# Nanobody substitutions against the GTPase Der

The target is an EngA-type G domain from Der of Nitratiruptor sp., a bacterial GTPase involved in ribosome assembly. Its site combines a helix bearing acidic and aromatic side chains with a neighbouring strand and loops.

Target sequence: KKIAIIGKPNVGKSSLFNRILKQRDAIVSETEGTTRDVKRRIVQIGEKEAEILDTGGIEDRNELFEKVKQKSLEAAKDADIILYMVDGKKLPDEEDKQIFRSLQKLGKKIALVINKIDNDKEEENVWNFYEFGTQDIFPISVSHNRKVKRLLDWVEKQLPKKE

Starting nanobody: QVQLVESGGGLVQPGGSLRLSCAASGFTSDNYIDNWVRQPPGKGLEWVSAINSKGDKTYYADSVEGRFTIIRDNDKKMVYLQMTSLKTEDTAVYYCARVDLGSGYYGPSSLDPEGQGTQVTVSS

Here is the predicted structure of the unmutated complex.
């Protein structure tokens, strides 16, 4: 199964991607093909394997919203599981909700990942994100390694057993 | 640990009203979210509404917004679900469930209701 991490620039997508690649239980392999355009990686999540899609190893902070939305939808078409990341230090914005709703229409497994929730007090911000209407909300902090395992356990449950 | 007991269900005609109660007892933290979830016949749990521990923030599923009101009375340790304009598709067993802030996951599939629930049947 394929996992895509999607969201606006600067929400921590690369940090989560790298954390998944470096977690203690992960075995990382890359698809060889080009030295500069590695776009897919095989990772181990818990006792299972998945392919994580590099949906833009380089994020352009200056890209127009419609281009970010288009890239997000294109990446999501190849994914089986979508992790939609948002910045938990900010209130939900309409652009994120619009992109999230577009991704929901693909009928794929999608979770709302609220990053930069660094402690229990900030976890109260979860309330603001109920507006997304999703059933699967994960407040985490990649930089503080807070609650990332809970998200990854949920992802593992979606994966077939390793053979 | 907290215990939650649901009551107030029954048989009601379409368009009718009903108020469900959730009585909390035992120890809990100061920061939590109380939820109503429901299980329609032959289906999984469906999230209905949430209210924070202070009672000043509420949220509703689209299917019930405008018809249901979640209310808490902290002096009585009660959470209520006031239902109006009931429809046949509201037929379900209703549960209340509490999640403490800090749990790291807040979707209905993580809300493991502990009570027996209360049956609401909307039928002619």
């Amino acid at each position: 199964k394929k996992i895509a991490i999607i969201g606006k620039p600067n929400v921590g997508k690369s940090s989560l991607f790298n954390r998944i690649l470096k977690q203690r239980d992960a075995i990382v392999s890359e698809t060889e093909g080009t030295t500069r355009d590695v776009k897919r990686r095989i990772v181990q999540i818990g006792e299972k394997e998945a392919e994580i899609l590099d949906t833009g190893g380089i994020e352009d902070r200056n890209e127009l919203f419609e281009k970010v939305k288009q890239k997000s939808l294109e990446a999501a078409k190849d994914a089986d599981i979508i992790l939609y990341m948002v910045d938990g230090k900010k209130l939900p914005d309409e652009e994120d909700k619009q992109i999230f709703r577009s991704l929901q229409k693909l009928g794929k497994k999608i979770a709302l990942v609220i990053n930069k929730i660094d402690n229990d007090k900030e976890e109260e911000n979860v309330w603001n994100f109920y507006e997304f209407g999703t059933q699967d909300i994960f407040p985490i902090s990649v930089s503080h390694n807070r609650k990332v395992k809970r998200l990854l356990d949920w992802v593992e449950k979606q994966l077939p057993k390793k053979e | 640990q907290v215990q939650l007991v649901e009551s107030g269900g029954g048989l009601v005609q379409p368009g009718g009203s009903l108020r469900l109660s959730c009585a909390a007892s035992g120890f809990t933290s100061d920061n939590y979210i109380d939820n109503w979830v429901r299980q329609p016949p032959g289906k999984g749990l469906e999230w209905v509404s949430a209210i924070n521990s202070k009672g000043d923030k509420t949220y509703y599923a689209d299917s019930v917004e405008g018809r249901f009101t979640i209310i808490r009375d902290n002096d009585k340790k009660m959470v209520y679900l006031q239902m109006t304009s009931l429809k046949t598709e509201d037929t379900a067993v209703y549960y209340c469930a509490r999640v403490d802030l800090g749990s790291g996951y807040y979707g209905p599939s993580s809300l493991d209701p502990e009570g027996q629930g209360t049956q609401v049947t909307v039928s002619s």

Numbering runs sequentially along each chain, without an antibody scheme. All structures and binding effects here are computed, not measured in a laboratory.

Each round alters the working design, the best nanobody so far. Substitutions are always in the binder and carry forward only where stated.

## Round 1: Phe57 and Lys103

What happens with phenylalanine in place of Lys57 and lysine in place of Ser103?

Result: Computed binding goes down sharply. Binder Lys57 lies against target Trp127, and the Ser103 backbone hydrogen-bonds to target Arg150. A lysine near that arginine might be repelled, but the variant has no reliable pose to check.

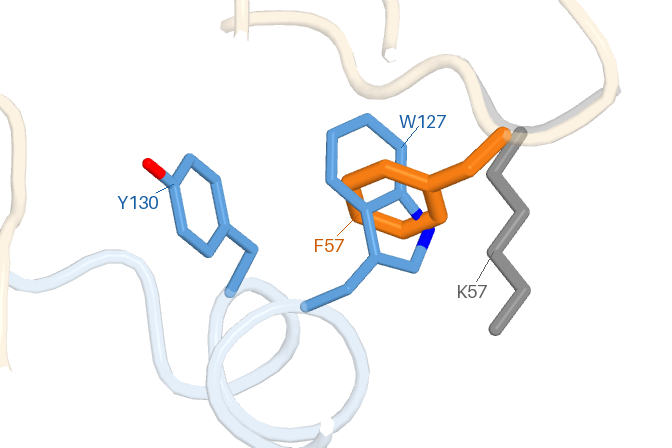
Phe57 (orange) overlaid on the earlier pose with Lys57 (gray), beside target Trp127 and Tyr130 (blue). Dashes in these pictures mark polar contacts in a single prediction; the text follows the consensus of the predictions, so the two can differ.

## Round 2: Asp31, Arg59 and Pro102

How does the binder fare with aspartate in place of Asn31, arginine in place of Tyr59 and proline in place of Gly102?

Result: The combination is expected to hurt badly. Binder Asn31 only grazes the target, whereas Tyr59 covers target Trp127, Tyr130 and Glu131. Proline could distort the Gly102 backbone, which hydrogen-bonds to target Glu123 and Lys147, though the new contacts are uncertain.

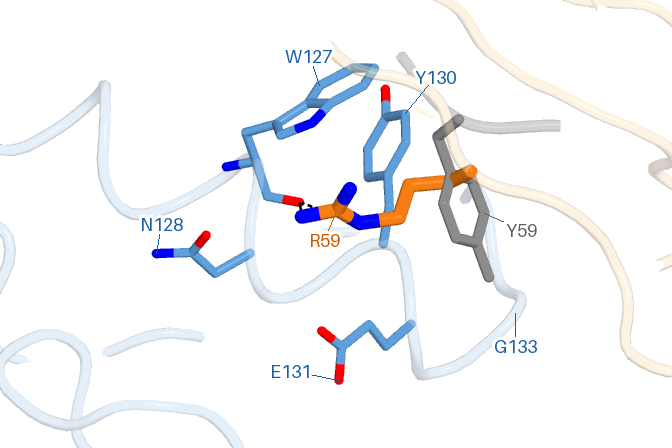
Arginine in place of Tyr59, near target Trp127, Tyr130 and Glu131.

## Round 3: Met33, Asp50 and Trp59

What about methionine in place of Ile33, aspartate in place of Ala50 and tryptophan in place of Tyr59?

Result: These are predicted to impair binding severely. All the original residues touch target Trp127. No dependable pose emerges, but burying a charge or crowding that ring could be costly.

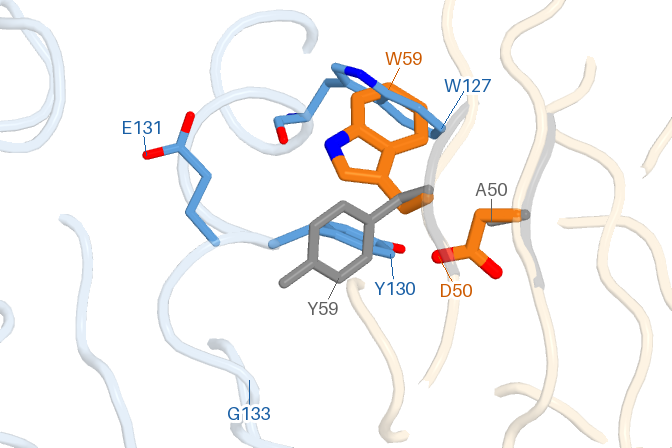
Trp59 and Asp50 overlaid on the earlier pose, near target Trp127 and Tyr130.

## Round 4: Asp104 and Ile105

What follows from aspartate in place of Gly104 and isoleucine in place of Tyr105?

Result: The pair is expected to reduce affinity greatly. The Gly104 backbone bonds to target Glu123, which might repel aspartate. Binder Tyr105 hydrogen-bonds to target Asp136 and rests against target Phe138 and Arg150. Isoleucine offers neither ring nor hydroxyl, and the variant's placement is unresolved.

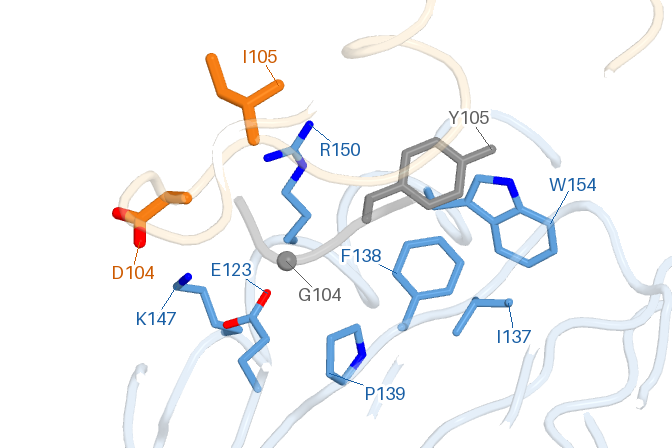
Ile105 and Asp104 overlaid on the earlier pose, near target Glu123, Phe138 and Arg150.

## Round 5: His59 and Arg102

What do histidine in place of Tyr59 and arginine in place of Gly102 do?

Result: Computed binding falls steeply, leaving no trustworthy pose. Histidine offers target Trp127 a smaller ring, while arginine may fit poorly where glycine approaches the positive target Lys147.

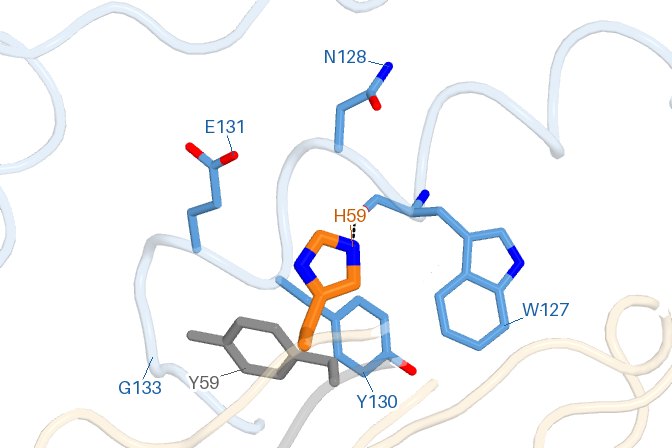
Histidine in place of Tyr59, near target Trp127, Tyr130 and Glu131.

## Round 6: Asn59 and His106

How do asparagine in place of Tyr59 and histidine in place of Tyr106 perform?

Result: They are predicted to impair binding greatly. Binder Tyr106 hydrogen-bonds to target Glu123, nestles against target Val126 and Pro139, and pairs backbones with target Ile137. Shorter side chains may underfill both tyrosine sites, although their contacts cannot be assigned.

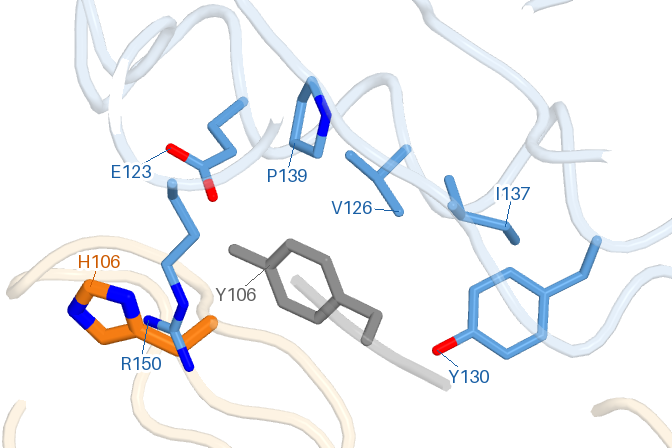
His106 overlaid on the earlier pose, near target Glu123, Val126 and Pro139.

## Round 7: Tyr103 and Ser107

What comes of tyrosine in place of Ser103 and serine in place of Gly107?

Result: Expected affinity drops a long way. The original residues use their backbones to bond with target Arg150 and Gln135, respectively. Larger side chains may disturb the loop's shape, but no convincing pose confirms this.

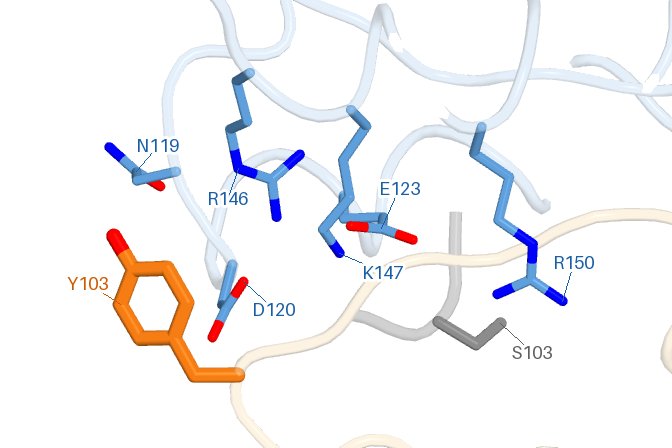
Tyr103 overlaid on the earlier pose, near target Glu123, Lys147 and Arg150.

## Round 8: Ile59, Lys102 and Ser104

What happens with isoleucine in place of Tyr59, lysine in place of Gly102 and serine in place of Gly104?

Result: The set is expected to hurt greatly. It removes a ring from target Trp127 and replaces glycines whose backbones reach target Glu123. With the new pose uncertain, any of these could be responsible.

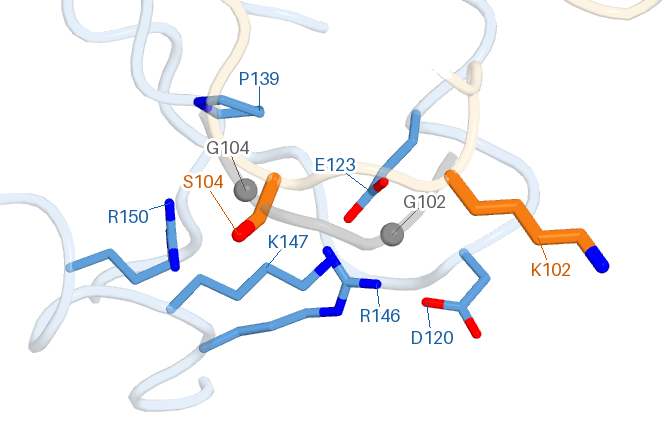
Ser104 and Lys102 near target Glu123, Lys147 and Arg150.

## Round 9: Ser30 and Tyr33

What about serine in place of Asp30 and tyrosine in place of Ile33?

Result: Computed binding goes up sharply, and both substitutions enter the working design. Where Ile33 touches only target Trp127, tyrosine also lies against target Glu124 and hydrogen-bonds to it. Binder Lys57 leaves target Trp127 for a salt bridge with that glutamate, and binder Tyr59 trades target Tyr130 for Asn128.

A ring with a hydroxyl plausibly suits this aromatic and acidic patch. Position 30 makes no lasting contact, but losing its negative charge could also help near an acidic site.

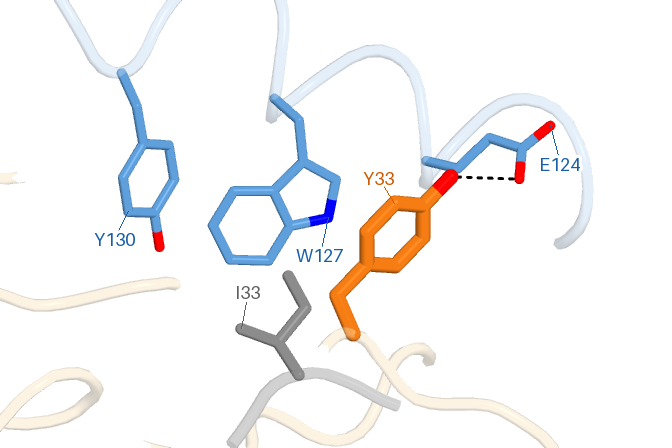
Tyrosine in place of Ile33, near target Glu124, Trp127 and Tyr130.

## Round 10: Gly106 and Ala107

What do glycine in place of Tyr106 and alanine in place of Gly107 do?

Result: They are expected to reduce affinity severely. Binder Gly107 now only brushes the target, while Tyr106 still engages target Glu123, Val126 and Pro139. Losing the ring seems the likelier cause, though the variant cannot be placed reliably.

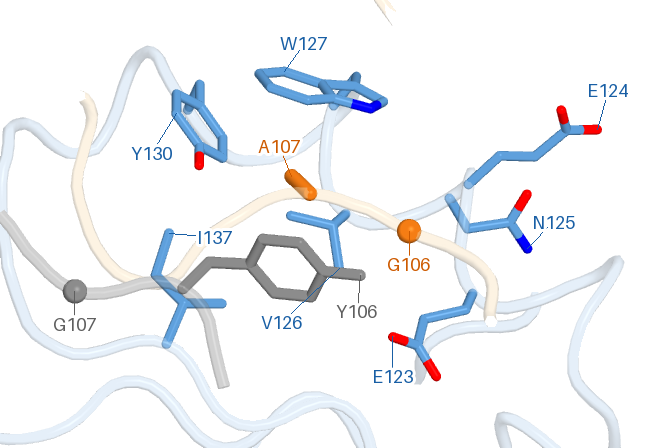
Gly106 and Ala107 overlaid on the earlier pose, near target Glu123, Val126 and Ile137.

## Round 11: Ile33 and Ala53

How do isoleucine in place of Tyr33 and alanine in place of Ser53 fare?

Result: Computed binding goes down steeply. Isoleucine touches target Trp127 and Tyr130, but target Glu124 loses both its hydrogen bond from position 33 and its salt bridge with binder Lys57. That may explain the drop. Neither residue at 53 makes steady contact, although an indirect effect is possible.

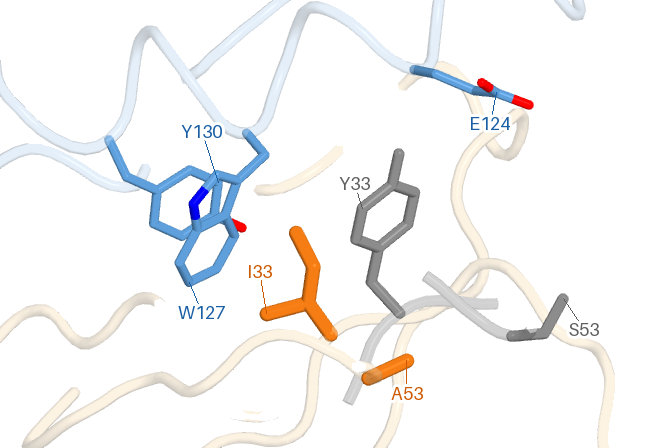
The Ile33 and Ala53 substitutions, with target Glu124, Trp127 and Tyr130.

## Round 12: Gly33 and His108

What follows from glycine in place of Tyr33 and histidine in place of Pro108?

Result: The pair is predicted to impair binding greatly. Glycine scarcely reaches target Trp127. Histidine exchanges proline's contacts with target Gln135 and Asp136 for bonds to the target backbone at Tyr130 and Thr134. The binder shifts, and its Gly102 releases target Glu123 and Lys147, so the losses apparently outweigh the gains.

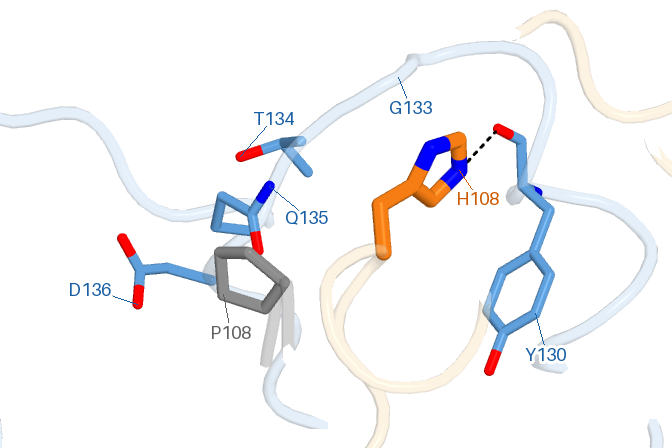
Histidine in place of Pro108, near target Tyr130, Gly133 and Thr134.

## Round 13: Ala103 and Val105

What comes of alanine in place of Ser103 and valine in place of Tyr105?

Result: Computed binding is about level, and the working design stays. Position 103 loses its backbone bond to target Glu123. In a shifted pose, valine meets target Glu123, Val126 and Trp127 instead of Asp136, Phe138 and Arg150. Binder Tyr106 picks up that arginine, so the rearrangement may compensate.

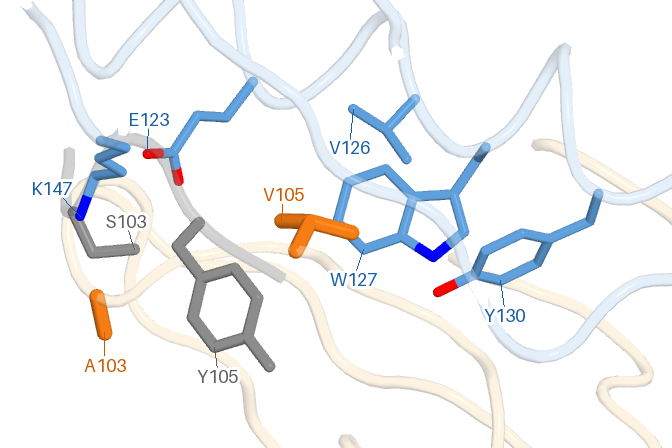
Val105 and Ala103 near target Glu123, Val126 and Trp127, with the old binder overlaid on the new pose.

## Round 14: Arg59 and Tyr104

What happens with arginine in place of Tyr59 and tyrosine in place of Gly104?

Result: These are expected to hurt badly, and no credible pose emerges. Arginine may not reproduce tyrosine's fit against target Trp127 and Asn128, and a ring at 104 could crowd the backbone's approach to target Glu123.

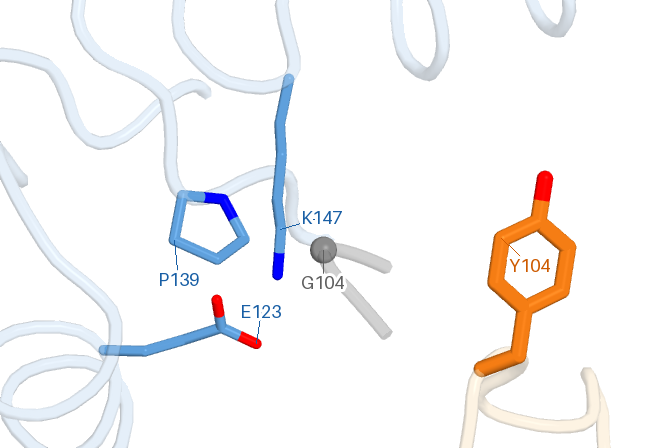
Tyr104 overlaid on the earlier pose, near target Glu123, Pro139 and Lys147.

## Round 15: Ile33, Gly109 and Lys112

What about isoleucine in place of Tyr33, glycine in place of Ser109 and lysine in place of Asp112?

Result: The set is predicted to improve binding and joins the working design. Isoleucine gives up the hydrogen bond but still touches target Glu124 and Trp127, and unlike in round 11, the Lys57 salt bridge survives. Binder Ser103 gains a backbone bond to target Arg150, binder Tyr106 reaches target Trp127, and binder Pro108 leaves target Asp136.

Positions 109 and 112 have no stable target contact before or after. They might act through loop shape or overall charge, but the contacts do not settle this.

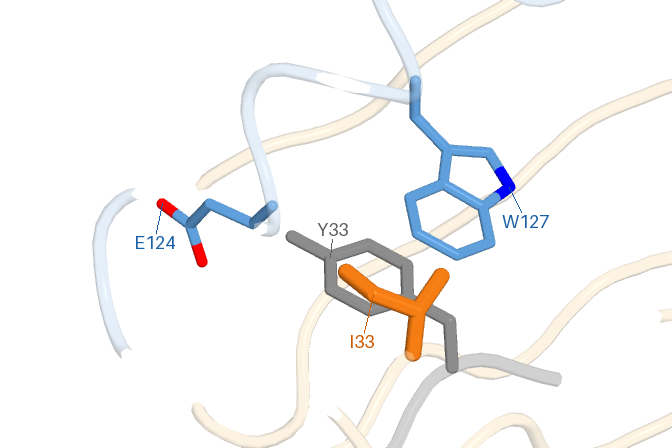
Isoleucine in place of Tyr33, near target Glu124 and Trp127.

## Round 16: Leu33, Trp101 and Arg105

How do leucine in place of Ile33, tryptophan in place of Leu101 and arginine in place of Tyr105 perform?

Result: Computed binding falls heavily. Binder Leu101 fits against target Glu123, Glu124 and Trp127, where tryptophan may be too large, and arginine at 105 could repel target Arg150. Without a reliable pose, Leu33 also remains a possible cause.

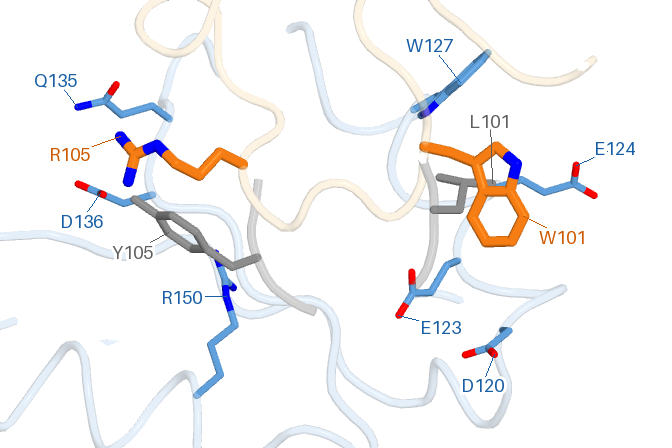
Trp101 and Arg105 near target Glu123, Trp127, Asp136 and Arg150.

## Round 17: Ser56 and Phe57

What do serine in place of Asp56 and phenylalanine in place of Lys57 do?

Result: They are expected to reduce affinity greatly. Binder Asp56 has no consistent target partner, whereas Lys57 pairs with target Glu124. Phenylalanine cannot form that salt bridge, a plausible cause even though the new pose is unclear.

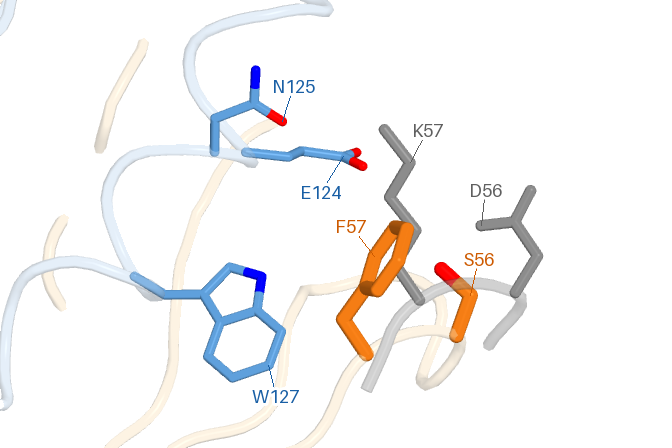
The Phe57 and Ser56 substitutions, with target Glu124, Asn125 and Trp127.

## Round 18: Phe33, Ser104 and Asn107

What follows from phenylalanine in place of Ile33, serine in place of Gly104 and asparagine in place of Gly107?

Result: The combination is predicted to impair binding severely. Phenylalanine may fit differently against target Glu124 and Trp127, and replacing the glycines may strain the loop that reaches target Glu123. No firm pose distinguishes these possibilities.

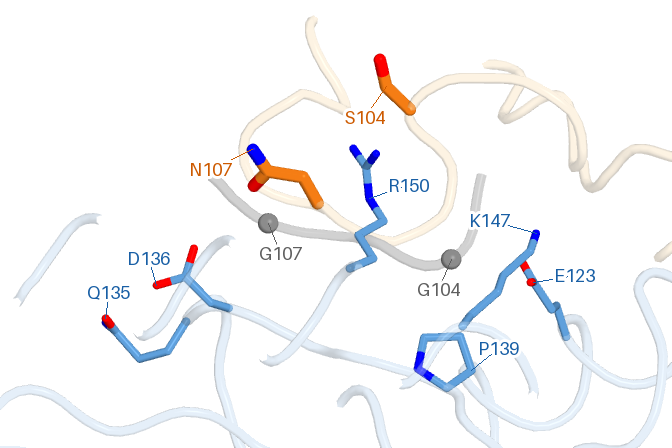
Ser104 and Asn107 overlaid on the earlier pose, near target Glu123, Gln135 and Asp136.

## The best design

The round 15 design ranks highest, with predicted binding far above the start. It differs from the starting nanobody by Ser30, Gly109 and Lys112.

Final sequence: QVQLVESGGGLVQPGGSLRLSCAASGFTSSNYIDNWVRQPPGKGLEWVSAINSKGDKTYYADSVEGRFTIIRDNDKKMVYLQMTSLKTEDTAVYYCARVDLGSGYYGPGSLKPEGQGTQVTVSS

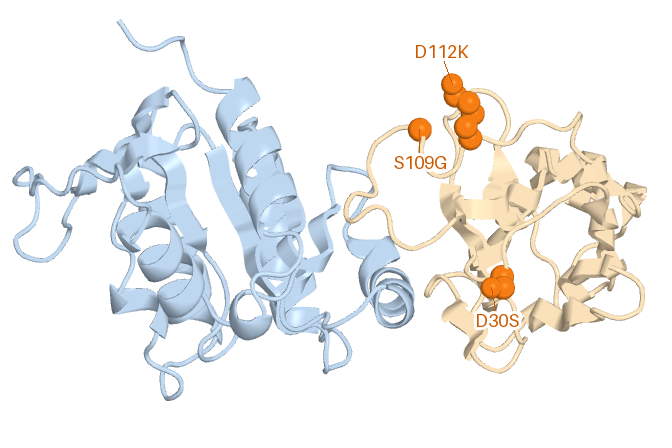
The final complex, with the target pale blue, the binder pale orange and side chains that differ from the start as orange spheres.

## What this target wants

The predictions favor nonpolar and aromatic side chains around target Trp127, supplied by binder Ile33, Trp47, Ala50, Tyr59, Val99 and Leu101. Position 33 can take tyrosine or isoleucine, depending on the rest of the sequence. The best model adds complementary charges: binder Lys57 with target Glu124, and binder Asp62 with target Lys97.

They also favor small residues at binder positions 102 to 104, whose backbones bond to target Glu123, Lys147 and Arg150, and tyrosine at 106 to bridge helix and strand. Binder Tyr105 covers target Asp136 and Phe138, although valine is tolerated there alongside Ala103. Both predicted gains include removing an aspartate that makes no steady contact, suggesting, without isolating, a benefit from less negative charge.

The predictions discourage enlarging the binder's glycines at 102, 104 and 107, replacing its Tyr59 or Tyr106, and putting phenylalanine at 57. Because every substitution comes with others, these cautions apply most firmly to the combinations tried.